The target is adenine phosphoribosyltransferase from Bacillota.

Target sequence: MCRVAPEIVKRLPEVDAIVSAEAKGIPLVHEVSRLLGMNYFVARKSIKPYMENPLTVEVESITTQKKQLLCLNGIDAQKIKGKRVALIDDVISTGSSIAALEKLVEKAGGIVAAKAAILAEGDAVNRTDIIYLEELPLFTD

Starting minibinder sequence: HLSAREKREARALRRMIRRIYNFVMSKADEKLEELGDDEEGEEEKAELRKIRRRAKGLLYLQKKHPHNPFKLEIPLVSIEILAMQVAN

Here is the predicted structure of the unmutated complex.
């Protein structure tokens, strides 16, 4: 039985929608939204042929010289508008991915009420604006 | 106080985490061996090294709480995510 999703749900403030990025966090986000009885929406890393009026933001990356993109279907952006949103990811580390997702939701007219993950890594452990279940220790070798 | 059911569950969870850890490490090492030294290859190598580091951290969490099924679900869910990343 998965206990991770219920624990995140217990720690969330009141929200109306869930937003995450593809693809690694989707099973978690699906279970969280099922428990809360609300819709979730997924930002993609490229514009897809089925999208209408997509919103985009650039993602800053420490590990690549190439700029990366997050985008949201305009249909989903309309459903987010005016809503309190929880952002959910698997790990928050530098915070650049979650910050880009926050910008995208705000661009859609949503209100970011929570930022949550299973794990926090590195400097994210000390952030007071995120929810996480456990610290992921950094080991080198 | 752990029930017999909880002890069986914890053992099963630890076995799954170890199996998935071994898969992640083996697959990452295989991909690292295949990649070139050009810019594209070095970027992918950096991502695979991050995956390896995170997998080691998750195995540490598993060893820290070896008998608690609730605590073991955290590294299990997270290592499954790493396995999906490295399989792509």
């Amino acid at each position: 039985m998965c206990r991770v999703a219920p624990e995140i749900v217990k720690r969330l403030p009141e929200v109306d929608a869930i937003v995450s990025a593809e693809a690694k966090g989707i099973p978690l986000v699906h279970e969280v939204s099922r428990l809360l009885g609300m819709n979730y929406f997924v930002a993609r890393k490229s514009i897809k042929p089925y999208m209408e009026n997509p919103l985009t933001v650039e993602v800053e990356s420490i590990t690549t010289q190439k700029k990366q993109l997050l985008c949201l279907n305009g249909i989903d952006a309309q459903k987010i508008k005016g809503k309190r949103v929880a952002l959910i990811d698997d790990v928050i580390s530098t915070g650049s991915s979650i910050a880009a997702l926050e910008k995208l939701v705000e661009k859609a007219g949503g209100i970011v009420a929570a930022k949550a993950a299973i794990l926090a890594e590195g400097d994210a452990v000390n952030r007071t604006d995120i929810i996480y279940l456990e610290e992921l220790p950094l080991f080198t070798d | 106080h752990l029930s017999a059911r909880e002890k069986r569950e914890a053992r099963a969870l630890r076995r799954m985490i170890r199996r998935i850890y071994n898969f992640v490490m083996s697959k990452a090492d295989e991909k690292l061996e295949e990649l070139g030294d050009d810019e594209e290859g070095e970027e992918e190598k950096a991502e695979l090294r991050k995956i390896r580091r995170r997998a080691k951290g998750l195995l540490y969490l598993q060893k820290k709480h070896p008998h608690n099924p609730f605590k073991l679900e955290i590294p299990l869910v997270s290592i499954e995510i790493l396995a999906m990343q490295v399989a792509n």

All structures and mutational effects described here are computed predictions, not experimental measurements.

Tyr60→Val with Phe70→Asp leaves the binder's predicted hold on the target about as it was. Val60 keeps contact with target Pro137 but no longer reaches Phe139, where binder Lys56 now packs. Asp70 gives up target Glu7 and forms a salt bridge with Arg3, while binder Glu9 and Glu73 lose theirs. These exchanges may roughly cancel, and the starting design remains the template.

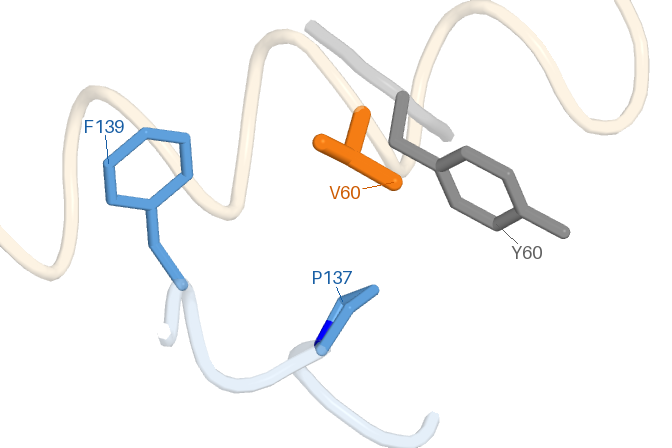
Tyr60→Val, with the old side chain in gray, the new one in orange, and target Pro137 and Phe139 in blue. In every panel, a dashed line is a polar contact in that particular model; the description keeps to bonds found in a majority of the models.

The Arg54→Gln, Pro69→Tyr variant is expected to bind less avidly than the template. Arg54, in the second helix, packs against target Val91, Glu121 and Leu136 and pairs with the Glu121 carboxylate. The shorter, neutral glutamine retains only Leu136. Tyr69 gains contact with target Arg3, but both salt bridges to that residue disappear. Lost charge pairing plausibly explains the decline.

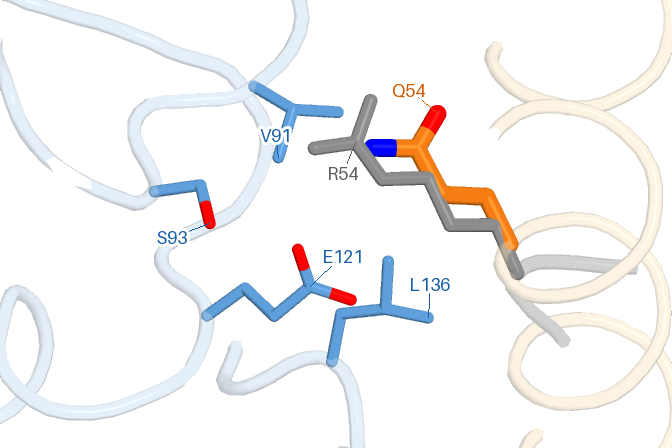
Arg54→Gln with target Val91, Ser93, Glu121 and Leu136.

Combining Leu61→Ala, Glu73→Val and Gln85→Leu greatly weakens the predicted interaction, and the binder cannot be placed reliably. In the template, Leu61 lies against target Glu134 and Pro137, Gln85 against Lys24, and Glu73 binds both the backbone and the charged side chain of Arg3. Valine can make neither polar interaction, although any of the three mutations could contribute.

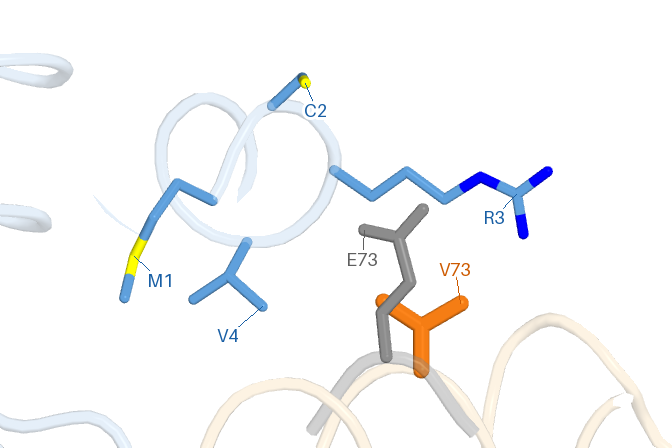
Glu73→Val with target Met1, Cys2, Arg3 and Val4.

The computed effect of Glu43→Ala, Arg54→Met and Ile74→Met is strongly detrimental, leaving no dependable model of the complex. Glu43 only grazes the target, whereas Ile74 packs against target Glu134. Methionine preserves much of the length of Arg54 but cannot form its salt bridge to target Glu121, which is one likely cause.

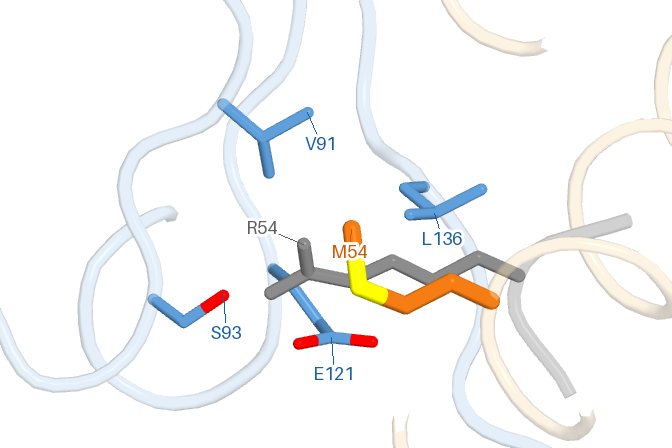
Arg54→Met with target Val91, Ser93, Glu121 and Leu136.

With Glu43→Asp, Arg53→Leu and Leu58→Ile, the modelled grip is looser than before. Asp43 gains packing on target Thr64 and Lys66, and position 53 remains marginal. Ile58, however, only brushes target Leu136, against which Leu58 packs. Branching closer to the backbone may fit this hydrophobic contact poorly. The template is unchanged.

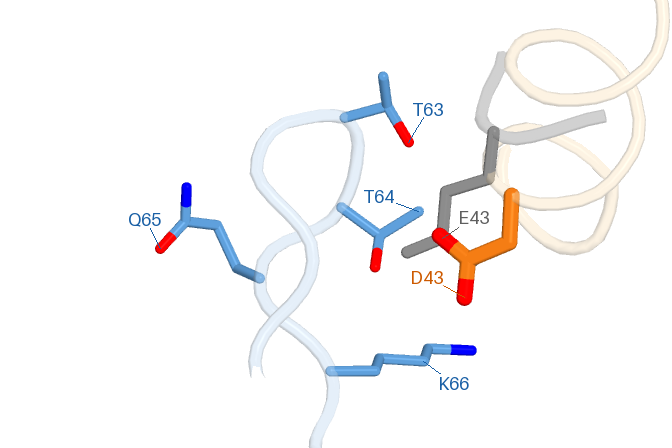
Glu43→Asp with target Thr63, Thr64, Gln65 and Lys66.

Glu42→Ala, Phe70→Leu and Ser78→Thr together tighten the predicted hold. Position 42 makes no steady contact, and Leu70 preserves the packing on target Arg3 and Glu7. Thr78, with its extra methyl group, now rests on target Leu119. Nearby, binder Ile74 gains Ile118 and Leu119, and binder Pro69 gains Arg3. The third helix appears to seat more closely, though no single mutation can be credited. This variant becomes the template.

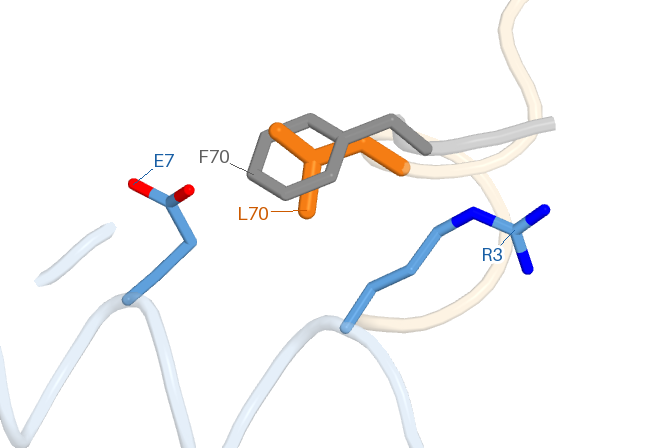
Phe70→Leu with target Arg3 and Glu7.

The Glu39→Asp, Arg54→Gln, Glu73→Met variant is predicted to bind less avidly than the new template. There, Glu73 hydrogen-bonds to the target backbone from Met1 to Val4 and pairs with Arg3, whereas Met73 merely skims this segment. Gln54 again keeps only target Leu136. Asp39 reaches target Thr64 and binder Arg53 takes over the Glu121 salt bridge, but these gains apparently fall short.

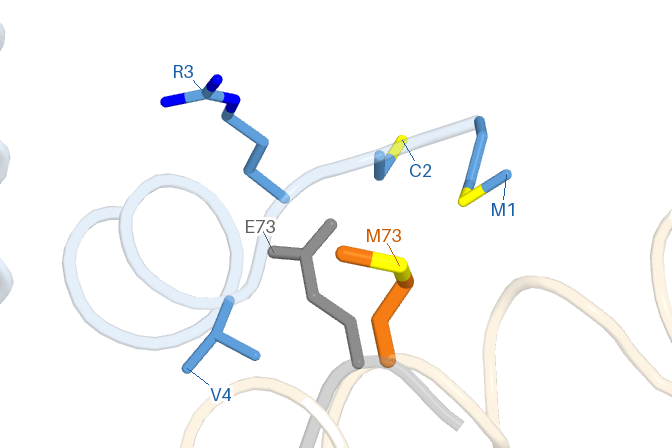
Glu73→Met with target Met1, Cys2, Arg3 and Val4.

Introducing Arg54→Ser, Lys56→Arg and Glu73→Asp sharply weakens the modelled interaction, and no credible binding geometry emerges. Lys56 is peripheral in the template. Serine cannot reproduce the reach or charge of Arg54, and aspartate, though still acidic, may be too short for the backbone contacts of Glu73. These effects cannot be separated.

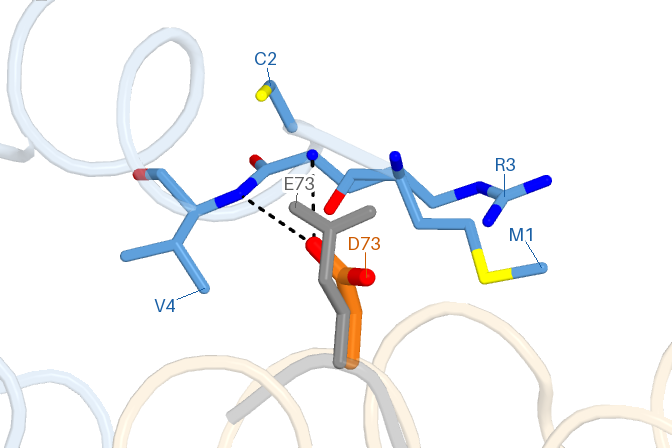
Glu73→Asp with target Met1, Cys2, Arg3 and Val4.

The predicted effect of Glu39→Gln, Arg54→Tyr and Gly57→Asn is highly unfavorable, with the binder's position left uncertain. Position 39 has no steady contact in the template. Tyrosine removes the charge that pairs with target Glu121. Gly57 lies close to target Leu136, Pro137 and Phe139, so adding a side chain there may also cause crowding.

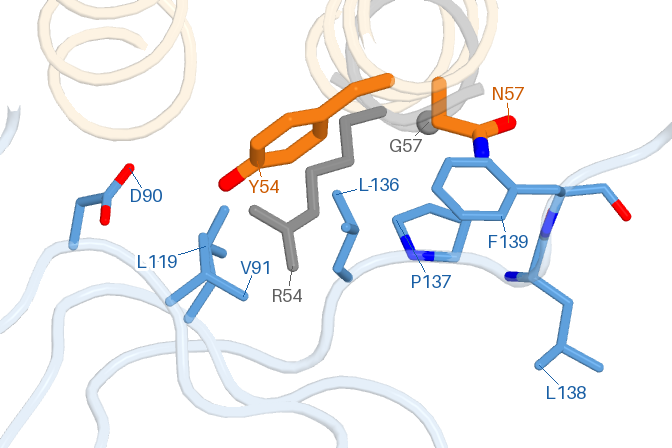
Arg54→Tyr and Gly57→Asn with nearby target residues, including Val91, Leu136, Pro137 and Phe139.

With Glu43→Asp and Pro69→Leu, the computed grip is tighter than before. Asp43 trades a hydrogen bond to target Gln68 for bonds to Thr63 and Thr64, whose hydroxyl groups suit a short carboxylate. Leu69 maintains packing on target Arg3, and binder Lys56 gains a salt bridge to Asp141. Asp43 also appears in an earlier, weaker variant, so its benefit, if any, may depend on context. Both mutations enter the template.

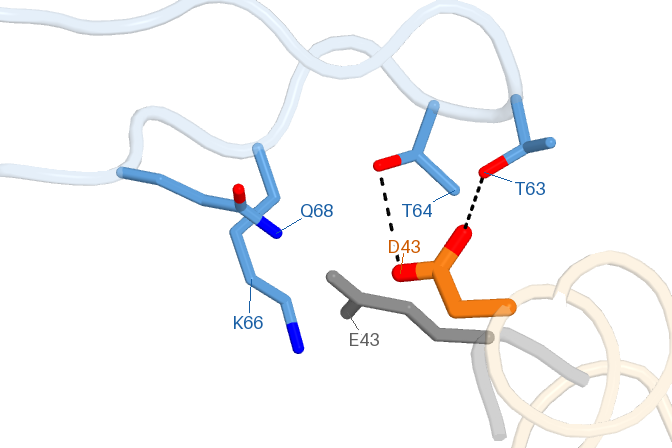
Glu43→Asp with target Thr63, Thr64, Lys66 and Gln68.

Glu9→Tyr, Leu61→Pro and Glu73→Trp leave the predicted hold far looser, with no well-defined complex. The variant removes both carboxylates that pair with target Arg3. Proline is also likely to distort the second helix where Leu61 meets target Glu134, Leu136 and Pro137.

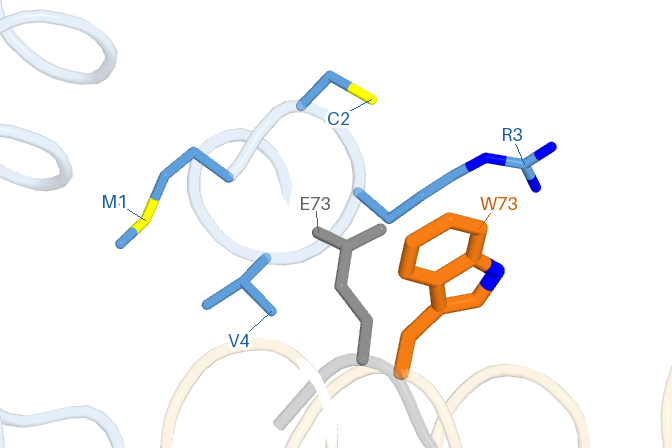
Glu73→Trp with target Met1, Cys2, Arg3 and Val4.

The Asp43→Arg, Arg54→Phe, Lys71→Ile variant is expected to bind much less avidly, and its placement is unreliable. Three polar anchors are replaced at once: Asp43 at target Thr63 and Thr64, Arg54 at Glu121, and Lys71 at Glu134. Neither phenylalanine nor isoleucine can form a salt bridge, which probably contributes to the loss.

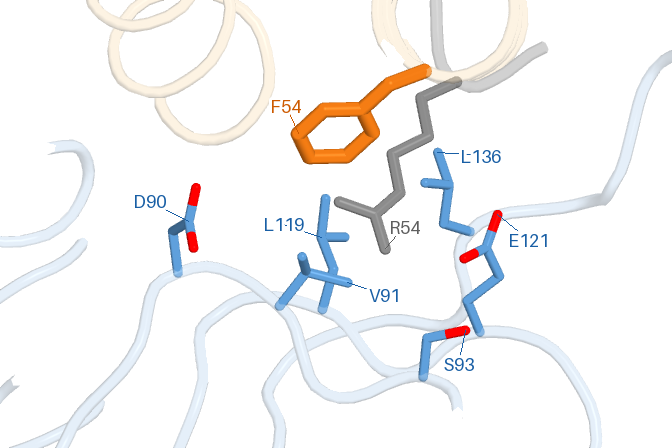
Arg54→Phe with surrounding target residues, including Val91, Leu119, Glu121 and Leu136.

Together, Ala4→Pro, His65→Tyr and Glu80→Gln strengthen the predicted interaction. His65, in the loop between the second and third helices, hardly reaches target Glu134. The longer tyrosine both packs against it and hydrogen-bonds to it. Positions 4 and 80 make no steady contact, so Tyr65 is the likeliest contributor, although it is not tested alone. The salt bridge from binder Lys56 to target Asp141 is lost, and all three mutations are carried forward.

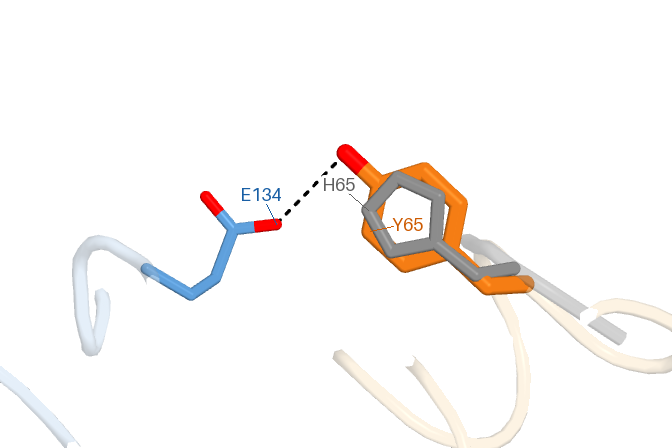
His65→Tyr with target Glu134.

The computed effect of Leu35→Met, Leu61→Ile and Asn88→Gln is essentially neutral. Ile61 loses target Glu134 but keeps the hydrophobic pair Leu136 and Pro137, and the other two positions lie off the interface. The mutations are not retained.

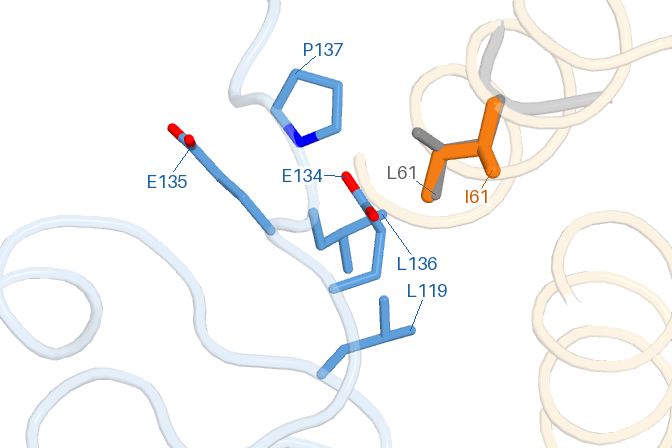
Leu61→Ile with nearby target residues, including Glu134, Leu136 and Pro137.

With Leu35→Met and Asp38→Thr, the modelled grip is no tighter or looser than before. Neither position, at the end of the first helix and in the following loop, engages the target steadily with either side chain. The template stands.

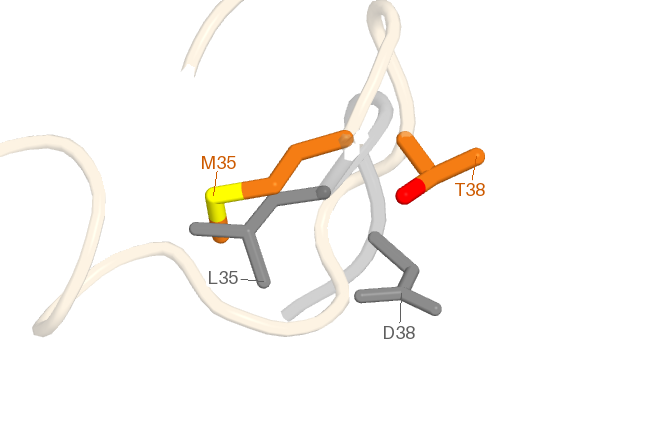
Leu35→Met and Asp38→Thr, with no target residue near enough to be shown.

Ile20→Thr, Ser26→Gly and Glu34→Gln leave the predicted hold much as it was and are not adopted. All three sit in the first helix without steady target contacts. The salt bridge between binder Lys56 and target Asp141 returns without evident benefit, suggesting that it matters little.

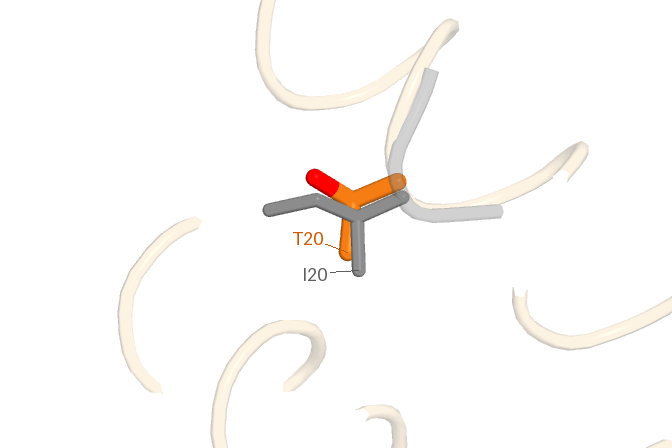
Ile20→Thr, with no target residue near enough to be shown.

The Leu61→Ile, Met84→Ala variant is expected to bind about as well as the template, which is kept. Here Ile61 retains target Glu134, Leu136 and Pro137, again indicating that either isomer fits. Position 84 makes no steady contact, and binder Asp43 loses its hydrogen bond to target Thr63 at no apparent cost.

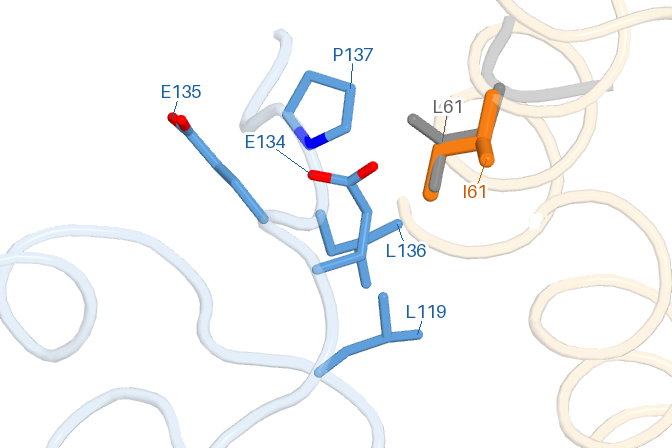
Leu61→Ile with nearby target residues, including Glu134, Leu136 and Pro137.

Combining Leu70→Asp, Lys71→His and Glu73→Met weakens the modelled interaction. Asp70 hydrogen-bonds to the backbone of target Cys2 but abandons Arg3, Val4 and Glu7. His71 loses the salt bridge to target Glu134, and Met73 retains only packing on Met1. Binder Glu9 and Tyr65 also lose their polar contacts. Because Asp70 is tolerated in the first variant, the mutations at 71 and 73 may bear more of the cost.

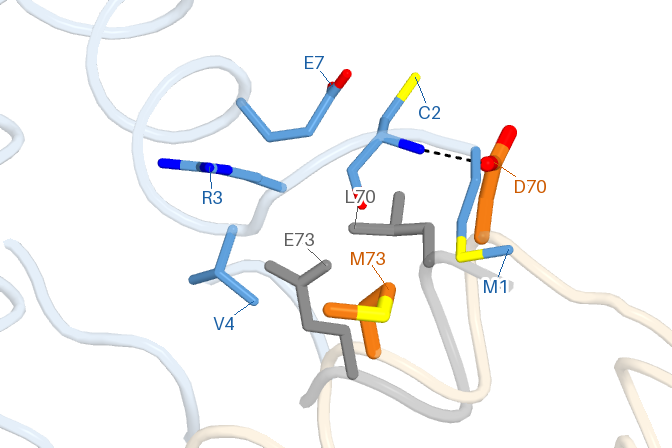
Glu73→Met and Leu70→Asp with target Met1, Cys2, Arg3, Val4 and Glu7.

The predicted effect of Lys50→Met with Asn88→Gln is negligible. Neither position contacts the target steadily, and the salt bridge from binder Lys56 to target Asp141 again appears without improving the result. The template is retained.

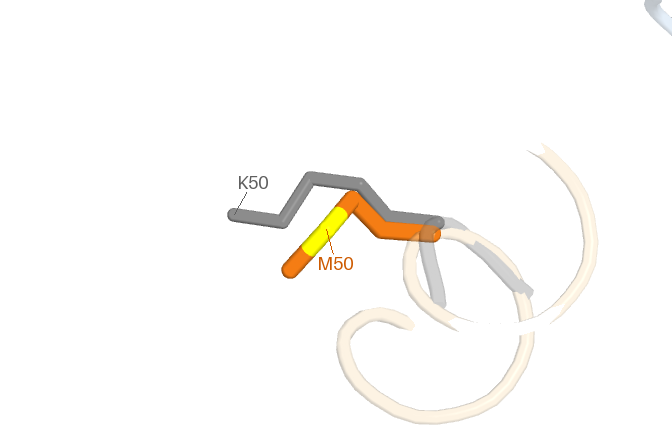
Lys50→Met, with no target residue near enough to be shown.

The best design overall carries Ala4→Pro, Glu42→Ala, Glu43→Asp, His65→Tyr, Pro69→Leu, Phe70→Leu, Ser78→Thr and Glu80→Gln. Its interface is modelled with confidence, and it is predicted to bind far better than the starting design.

Final sequence: HLSPREKREARALRRMIRRIYNFVMSKADEKLEELGDDEEGADEKAELRKIRRRAKGLLYLQKKYPHNLLKLEIPLVTIQILAMQVAN

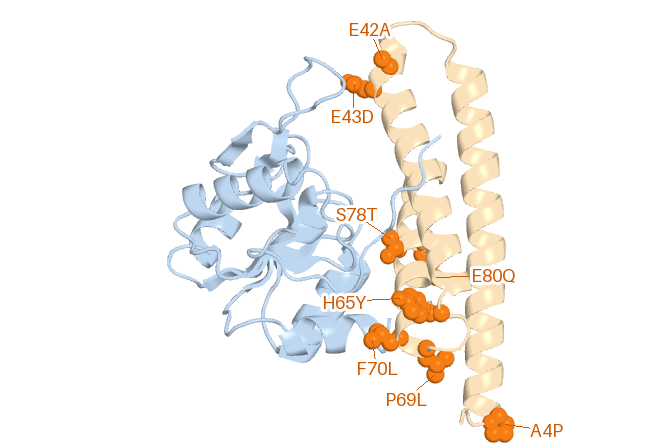
The final complex, with the target in pale blue, the binder in pale orange, and side chains that differ from the start as orange spheres.

Against this target, the predictions favor two charged anchors on the binder: glutamate at 73, which binds the backbone of target residues 1 to 4 and pairs with Arg3, and arginine at 54, which packs on target Val91 and Leu136 and pairs with Glu121. Every variant replacing either fares worse, although each also carries other mutations. Supporting polar contacts come from binder Glu9 at target Arg3, Asp43 at Thr63 and Thr64, and Tyr65 and Lys71 at Glu134.

Around these anchors, the predictions favor close nonpolar packing: leucine at 58 and leucine or isoleucine at 61 against the target's Leu136 and Pro137 segment, leucines at 69 and 70 against its N-terminal helix, and Ile74 and Thr78 against Leu119. They disfavor uncharged or shortened replacements for the two anchors and, less certainly, isoleucine at 58, a larger residue at 57, and alanine or proline at 61. Mutations confined to positions away from the interface offer little predicted gain.